# Mutating a nanobody against a phosphoglycerate mutase family protein

The target is a eukaryotic phosphoglycerate mutase family protein.

Target sequence: MNFLHRDKHADAHDQVTNAPHKAALSHELLASAASYEAMKAYEKHVQEQGHPDDHAKAKEILATLSGGFVDRMVETKGLDAIDKEKAKRQATAHTDSQLS

Starting nanobody (VHH), numbered sequentially along its chain: DVQLVESGGGVVQPGGSLRLSCVASGYISSAYTMGWYRQAPGKEREKVAHILGSSITYYADSAKGRFTISRDESKNTVYLQMNSLRPEDTAAYYCRAYDLIDDVSYWGQGTLVTVSS

All structures and binding outcomes here are computed predictions, with none measured in the laboratory.

## Trial 1: Y98F/I101F

In the binder's CDR3 loop, Tyr98 grazes target Lys44 and Glu48, while Ile101 rests against target Glu37, Phe69 and Arg72. What happens when both become phenylalanine?

Prediction: The design ranks about level with the starting nanobody, which is kept. Phe98 leans on target Lys44, and Phe101 additionally reaches target Ala41 and Leu65. Binder Asp103 gains a salt bridge to Lys44, but binder Ser30 loses its hydrogen bonds to the target backbone, so gains and losses may cancel.

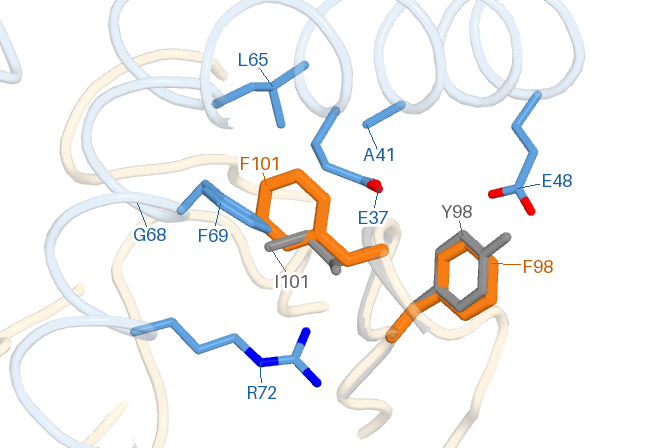
Y98F/I101F, with old side chains in gray, new ones in orange, and target residues including Glu37, Glu48, Phe69 and Arg72 in blue. These views use one predicted model apiece and draw its polar contacts as dashes; some don't hold up in repeat predictions, and the text doesn't count them.

## Trial 2: I101R

Binder Ile101 sets a hydrophobic side chain among target Glu37, Phe69 and Arg72. How does a positively charged arginine fare there?

Prediction: It ranks far worse than the start and is dropped. No reliable bound structure emerges, so there are no new contacts to read. A plausible cause is the cost of burying a long, charged side chain beside the target's nonpolar Phe69 and positive Arg72.

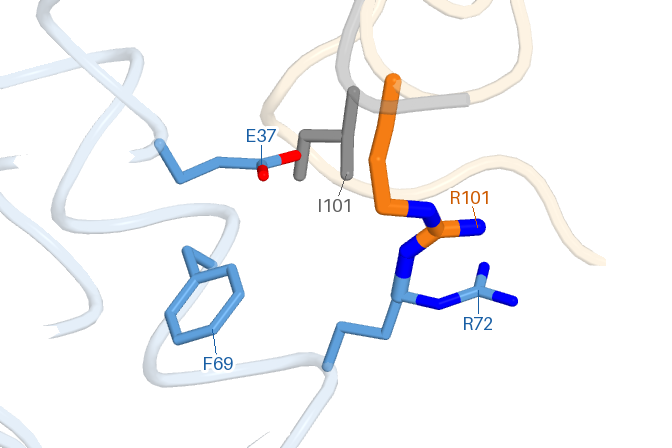
The site of I101R, with target Glu37, Phe69 and Arg72.

## Trial 3: Y98G

Binder Tyr98 makes only glancing contact with target Lys44 and Glu48. What if glycine removes the side chain altogether?

Prediction: The mutant ranks lower than the start, so Tyr98 stays. Gly98 has no lasting contact with the target. The Asp103 salt bridge appears and the Ser30 hydrogen bonds vanish, but the binder shows those same shifts in trial 1 without penalty. The difference may be that an aromatic ring supports CDR3, whereas glycine loosens it.

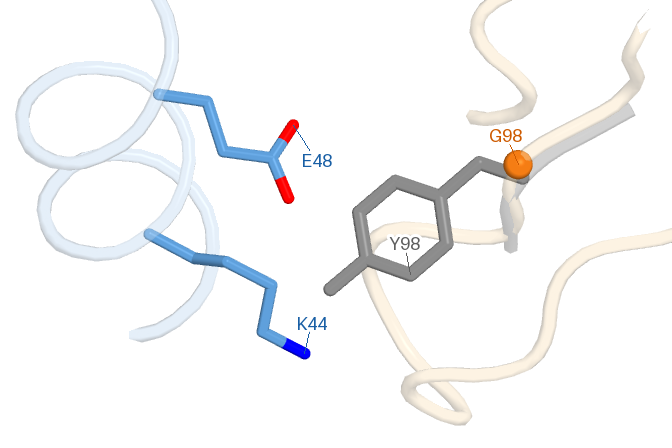
Y98G beside target Lys44 and Glu48.

## Trial 4: A31N

In the binder's CDR1 loop, Ala31 sits against target Gly68. What does the larger, polar asparagine do here?

Prediction: A31N ranks better than the start and becomes the best design so far. Asn31 keeps the Gly68 contact and hydrogen-bonds to the backbone of target Leu65 and Phe69. Glycine leaves the backbone of a helix unusually exposed, which probably lets a short amide reach it. Elsewhere, binder Lys47 and Ile101 gain hydrogen bonds to target Glu48 and Lys44 respectively, while binder Ser55 loses its bond to target Glu60.

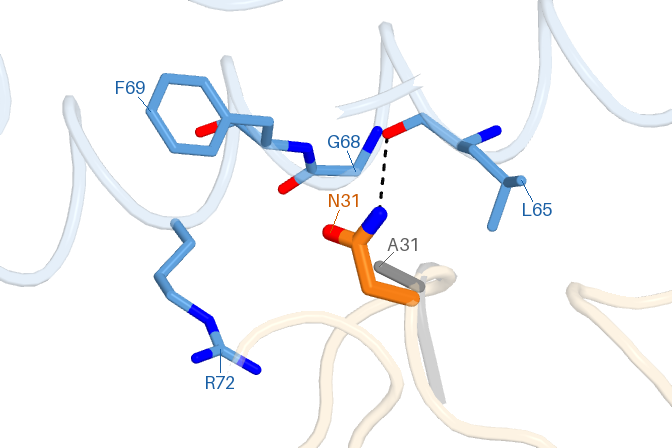
A31N with target Leu65, Gly68, Phe69 and Arg72.

## Trial 5: S29V/S30G

Binder Ser29 brushes target Gly68 and Arg72, and its neighbor Ser30 hydrogen-bonds to the backbone of target Thr64 and Gly68. How do valine and glycine compare?

Prediction: The ranking hardly moves from that of the A31N design, and neither mutation is kept. Val29 lies against target Asp71, Arg72 and Glu75, and its backbone bonds to Arg72. Gly30 gives up the serine's hydrogen bonds and binder Asn31 loses its bond to target Phe69, which may offset the added packing.

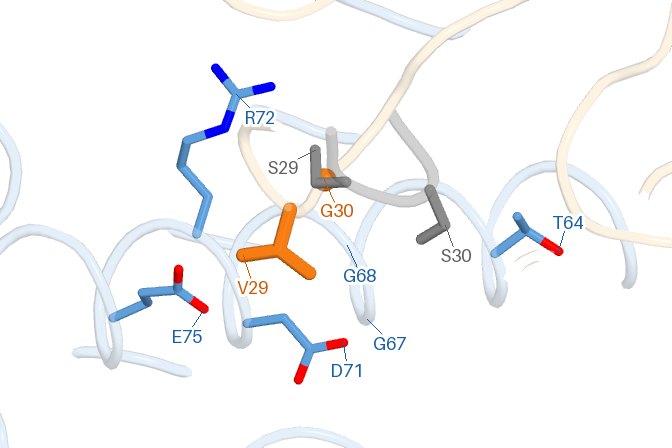
S29V/S30G near target Thr64, Gly68, Asp71, Arg72 and Glu75.

## Trial 6: I101Y

Binder Ile101 touches target Glu37, Phe69 and Arg72, and its backbone now bonds to target Lys44. What follows from putting tyrosine there?

Prediction: Tyrosine ranks worse than the best design so far and is set aside. Tyr101 reaches target Ala41 and hydrogen-bonds to the backbone of target Leu65 and Phe69, while binder Asn31 loses its bonds to those same residues. The two side chains appear to compete for one site. Size alone is a less likely cause, since phenylalanine is tolerated in trial 1, before Asn31 is present.

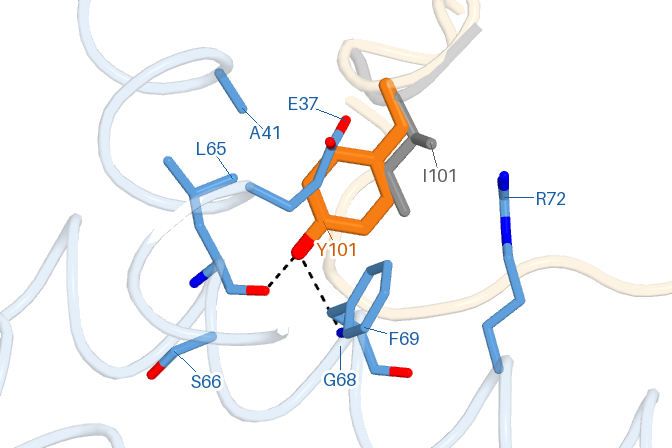
I101Y among target Glu37, Ala41, Leu65, Phe69 and Arg72.

## Trial 7: N31F

Binder Asn31 covers target Gly68 and bonds to the backbone of target Leu65 and Phe69. What if a phenyl ring replaces its amide?

Prediction: The design ranks lower, and Asn31 is retained. Phe31 contacts target Glu37, Leu65, Gly68 and Phe69, but its ring cannot make the amide's hydrogen bonds. Binder Tyr58 also loses hold of target His45. This site seems to reward well-placed polar bonds more than a wider contact surface.

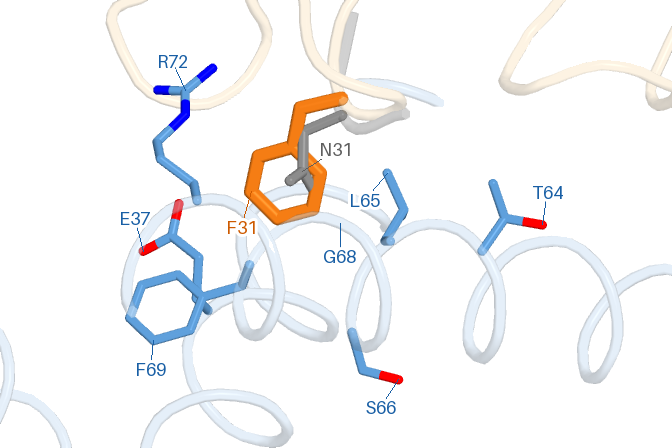
N31F with target Glu37, Leu65, Gly68 and Phe69.

## Trial 8: S29D

Binder Ser29 only skims target Gly68 and Arg72. How does the design respond to a negatively charged aspartate?

Prediction: It ranks higher, so S29D joins A31N in the best design so far. Asp29 forms a salt bridge with target Arg72, a residue that binder Asp99 and Asp102 pair with from the start. The added charge pairing probably outweighs the packing lost between binder Ile101 and target Phe69, and between binder Asp103 and target Lys44.

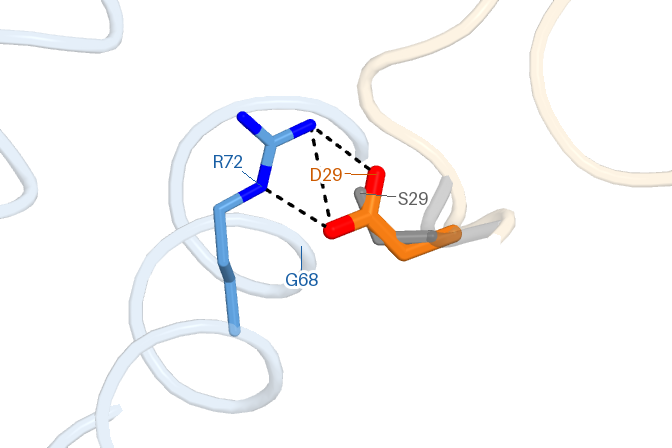
S29D beside target Gly68 and Arg72.

## Trial 9: L100V

Leu100, in the binder's CDR3, nestles against target Ala41, Lys44 and His45. What is the effect of shortening it to valine?

Prediction: The result ranks far lower than the best design so far, and leucine stays. Val100 reaches only Ala41. Binder Ser30 loses its bond to target Thr64, and binder Lys47 its salt bridge to target Glu48. Valine branches close to the backbone and probably cannot extend far enough to fill this patch of helix.

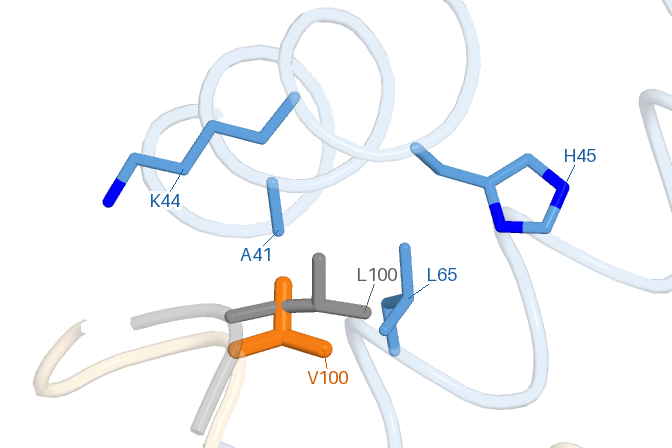
L100V with target Ala41, Lys44, His45 and Leu65.

## Trial 10: L100W

And if binder Leu100, still against target Ala41, Lys44 and His45, grows into tryptophan?

Prediction: Tryptophan ranks worse than leucine and is not kept. Trp100 touches target Glu37, Ala41 and Leu65, leaving Lys44 and His45, while binder Tyr27 loses contact with target Arg72 and Glu75. Taken with the valine result, this suggests that the site needs leucine's length and shape as well as a hydrophobic side chain.

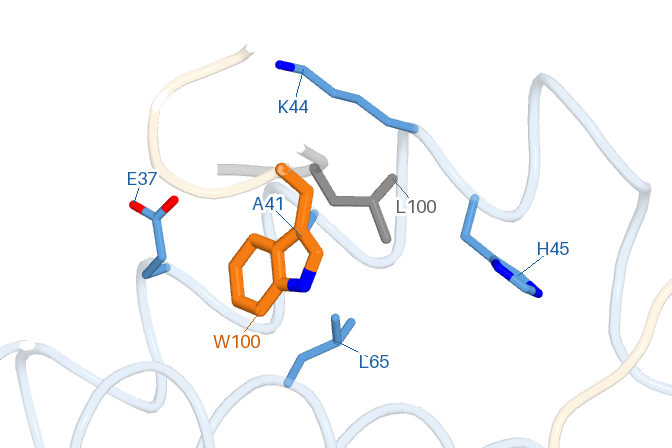
L100W with target Glu37, Ala41, Lys44, His45 and Leu65.

## Trial 11: D29E

Binder Asp29 makes a salt bridge with target Arg72. What changes with glutamate, which carries the same charge one carbon farther out?

Prediction: D29E ranks far worse than the best design so far and is discarded. Glu29 still pairs with Arg72, but binder Asn31 loses its hydrogen bonds to the backbone of target Leu65 and Phe69. Fitting the longer side chain may shift CDR1, preserving the salt bridge at a neighbor's expense.

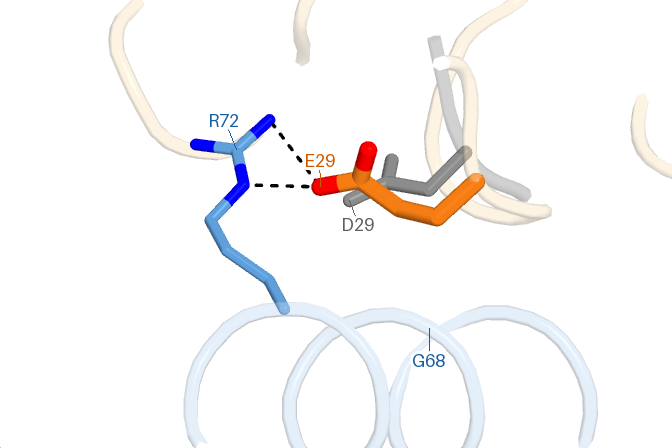
D29E next to target Gly68 and Arg72.

## Trial 12: Y27D/T33N

Binder Tyr27 lies against target Arg72 and Glu75, and binder Thr33 just reaches target His45. Where do aspartate and asparagine leave the design?

Prediction: It ranks about the same, so the best design so far is unchanged. Asp27 finds no steady partner, and Asn33 only grazes target His45 and Gln49. Binder Ile101 and Asp103 recover their packing against target Phe69 and Lys44 respectively. Either this compensates, or the tyrosine's contacts contribute little.

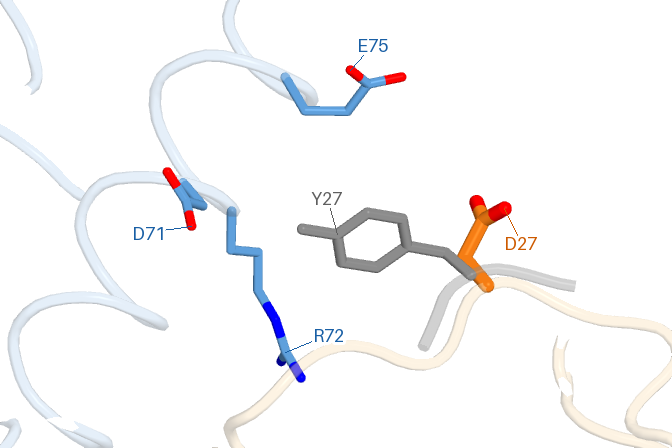
Y27D near target Asp71, Arg72 and Glu75.

## Trial 13: Y27R/I101V

Binder Tyr27 contacts target Arg72 and Glu75, while binder Ile101 now touches target Glu37 and Arg72. What comes of arginine at 27 together with valine at 101?

Prediction: The pair ranks better than the best design so far, and both mutations are carried forward. Val101 keeps the isoleucine's contacts, adds target Phe69 and makes a backbone hydrogen bond to target Lys44. Arg27 sits near the like charge of Arg72, and binder Ser30 loses its bond to target Thr64. The smaller valine may seat CDR3 more comfortably, but this trial cannot separate the two mutations.

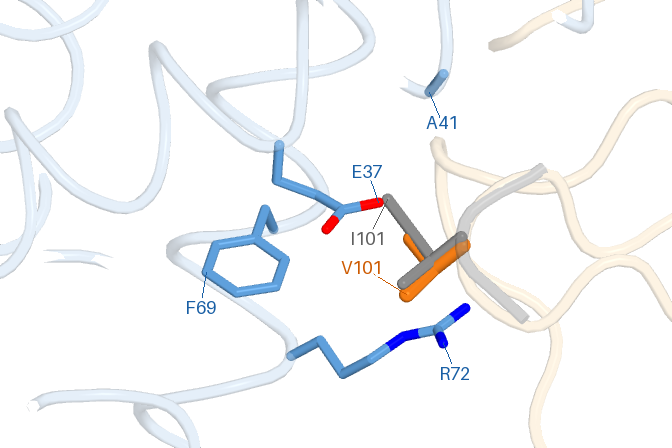
I101V with target Glu37, Ala41, Phe69 and Arg72.

## Trial 14: D29W/Y58W

Binder Asp29 pairs with target Arg72. In the binder's CDR2, Tyr58 hydrogen-bonds to target His45 and rests against it and target Gln49. What if both binder residues become tryptophan?

Prediction: This design ranks far lower, and both mutations are dropped. Trp29 spreads over target Asp71, Arg72 and Glu75 with no salt bridge, and Trp58 keeps only Gln49. Binder Asn31 also loses its bonds to the target backbone. The added bulk apparently fails to replace these polar contacts, though either mutation could be responsible.

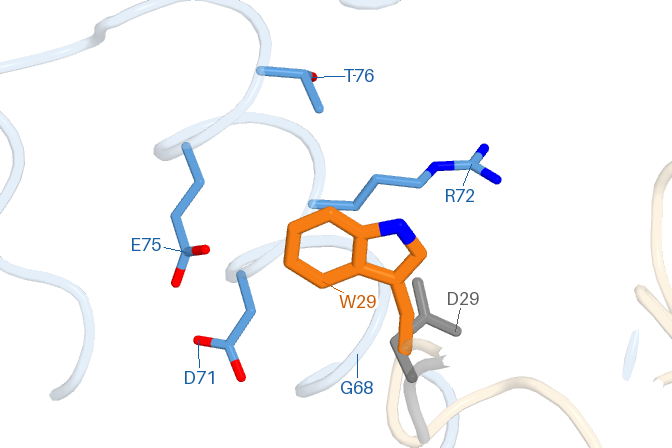
D29W near target Gly68, Asp71, Arg72 and Glu75.

## Trial 15: N31Q/Y98D

Binder Asn31 bonds to the backbone of target Leu65 and Phe69, and binder Tyr98 now leans on target Glu48. How do glutamine at 31 and aspartate at 98 fare?

Prediction: Together they rank far worse than the best design so far, which stands. Gln31 keeps the bond to Leu65 but loses the bond to Phe69. Asp98 brings a negative charge close to Glu48, whose salt bridges to binder Lys47 and Arg96 disappear. Repulsion and an overlong amide are both plausible causes, and their shares are unknown.

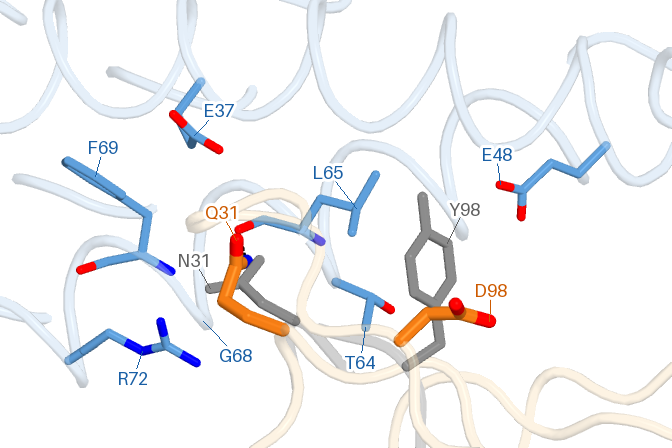
N31Q/Y98D with target Glu48, Leu65, Gly68, Phe69 and Arg72.

## Trial 16: N31Q/D103N

Binder Asn31 holds the target backbone around Gly68, while binder Asp103 lightly touches target Lys44. What happens when glutamine at 31 comes with a neutral asparagine at 103?

Prediction: The design ranks far lower, and neither mutation is adopted. Gln31 rests against target Glu37 without the backbone bonds, and Asn103 against Lys44. Salt bridges are lost between binder Asp99 and target Arg72, and between binder Lys47 and target Glu48. Both trials containing N31Q fall sharply, which casts suspicion on glutamine, although it is never tested alone.

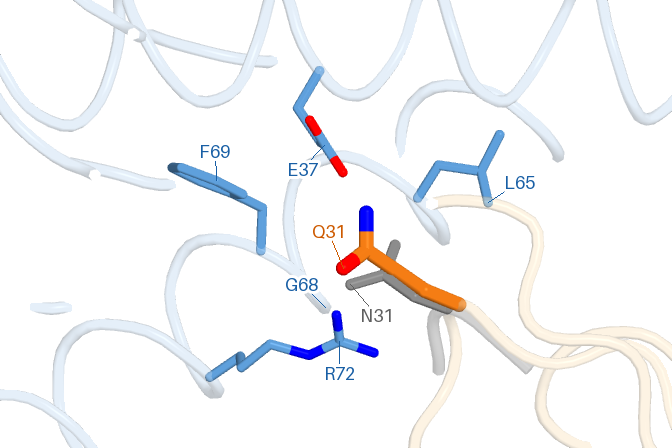
N31Q among target Glu37, Leu65, Gly68, Phe69 and Arg72.

## Trial 17: R27I

Binder Arg27 lies close to target Arg72, which is also positive. What difference does an uncharged isoleucine make?

Prediction: The two designs rank about equally, and Arg27 remains. Ile27 makes no consistent contact with the target. Position 27 therefore seems permissive, which hints that valine at 101 matters more to the gain in trial 13.

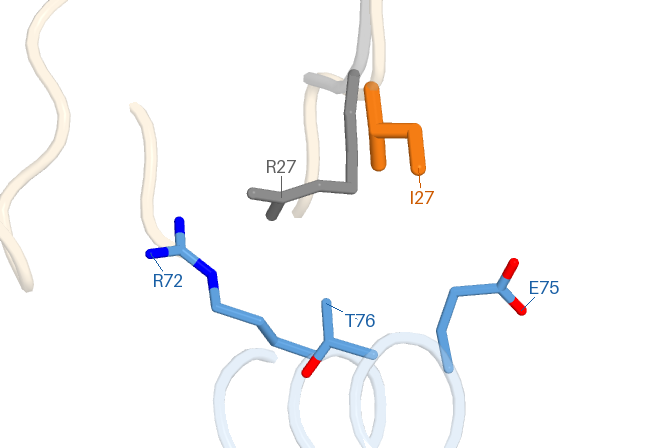
R27I near target Arg72, Glu75 and Thr76.

## Trial 18: R96W

Arg96, at the base of the binder's CDR3, forms a salt bridge with target Glu48. What results from exchanging it for tryptophan?

Prediction: R96W ranks higher and enters the best design so far. Trp96 has no stable contact with the target. Binder Ser30 settles against target Thr64, binder Lys47 trades its Glu48 salt bridge for a hydrogen bond to target Gln49, and binder His50 stops packing against Gln49. These contacts do not readily explain the gain; the ring may support the nanobody's own loops.

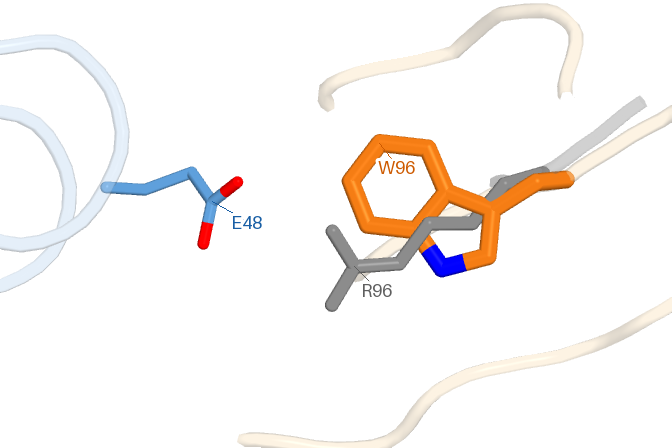
R96W with target Glu48.

## Trial 19: L52P

Leu52, in the binder's CDR2, presses against target His45 and Leu65. What does proline do in its place?

Prediction: Proline ranks far worse than the best design so far, so Leu52 stays. The binder can no longer be placed reliably on the target. Proline restricts the backbone and lacks both an amide hydrogen and leucine's reach, so it may distort CDR2 while removing a hydrophobic contact.

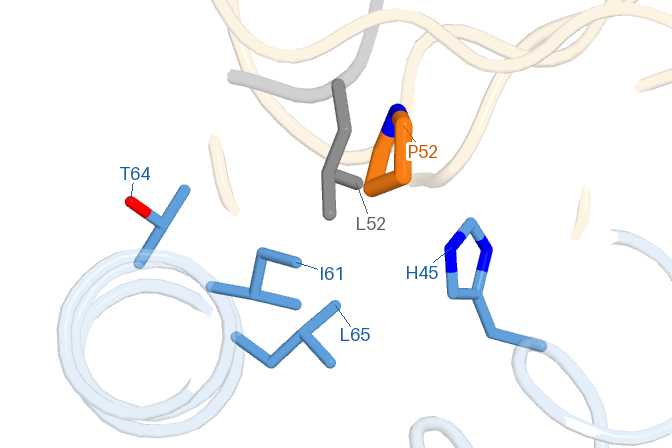
The site of L52P, with target His45, Ile61, Thr64 and Leu65.

## The final design: Y27R/S29D/A31N/R96W/I101V

The best design overall comes from trial 18. It ranks far better than the start, and its interface is predicted with confidence.

Final sequence: DVQLVESGGGVVQPGGSLRLSCVASGRIDSNYTMGWYRQAPGKEREKVAHILGSSITYYADSAKGRFTISRDESKNTVYLQMNSLRPEDTAAYYCWAYDLVDDVSYWGQGTLVTVSS

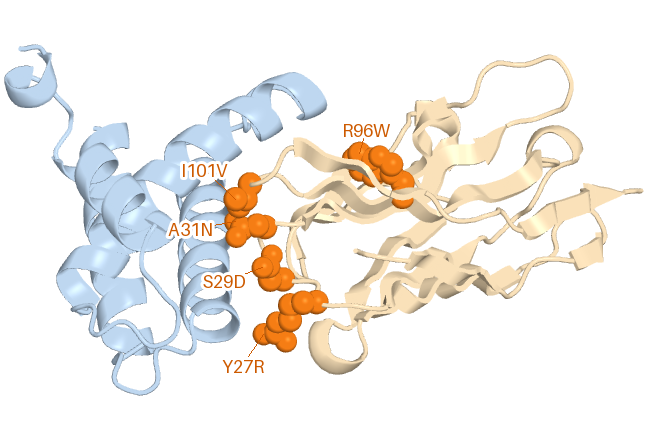
The whole final complex, with the target in pale blue, the binder in pale orange and the side chains that differ from the start as orange spheres.

## What does this target want from a binder?

The predictions favor short, precisely placed polar side chains in CDR1. Binder Asn31 reaches the helix backbone around target Gly68, and it ranks above both alanine and phenylalanine. Binder Asp29 joins Asp99 and Asp102 in pairing with target Arg72. Length matters as well as charge, since glutamate at 29 keeps the salt bridge yet ranks far lower.

In CDR3 they favor hydrophobic side chains of moderate size: leucine at 100 against target Ala41, Lys44 and His45, and valine or isoleucine at 101 beside target Glu37 and Arg72. An aromatic ring at binder position 98 and tryptophan at 96 are also preferred, possibly for internal support. Binder position 27 appears tolerant, although Arg27 pairs with target Glu75 in the final model.

The modelled CDR2 keeps its original residues, with Leu52 and Ile56 providing hydrophobic packing, and His50, Ser55 and Tyr58 hydrogen-bonding to target Gln49, Glu60 and His45 respectively. Of these binder positions, only 52 is tested alone.

The predictions disfavor a binder with arginine or tyrosine at 101, valine or tryptophan at 100, glycine at 98 or proline at 52. Paired mutations also cast doubt on glutamine at 31, tryptophan at 29 or 58, and an acid near target Glu48. More broadly, designs tend to rank lower when a new contact comes at the cost of binder Asn31's hydrogen bonds to the target backbone.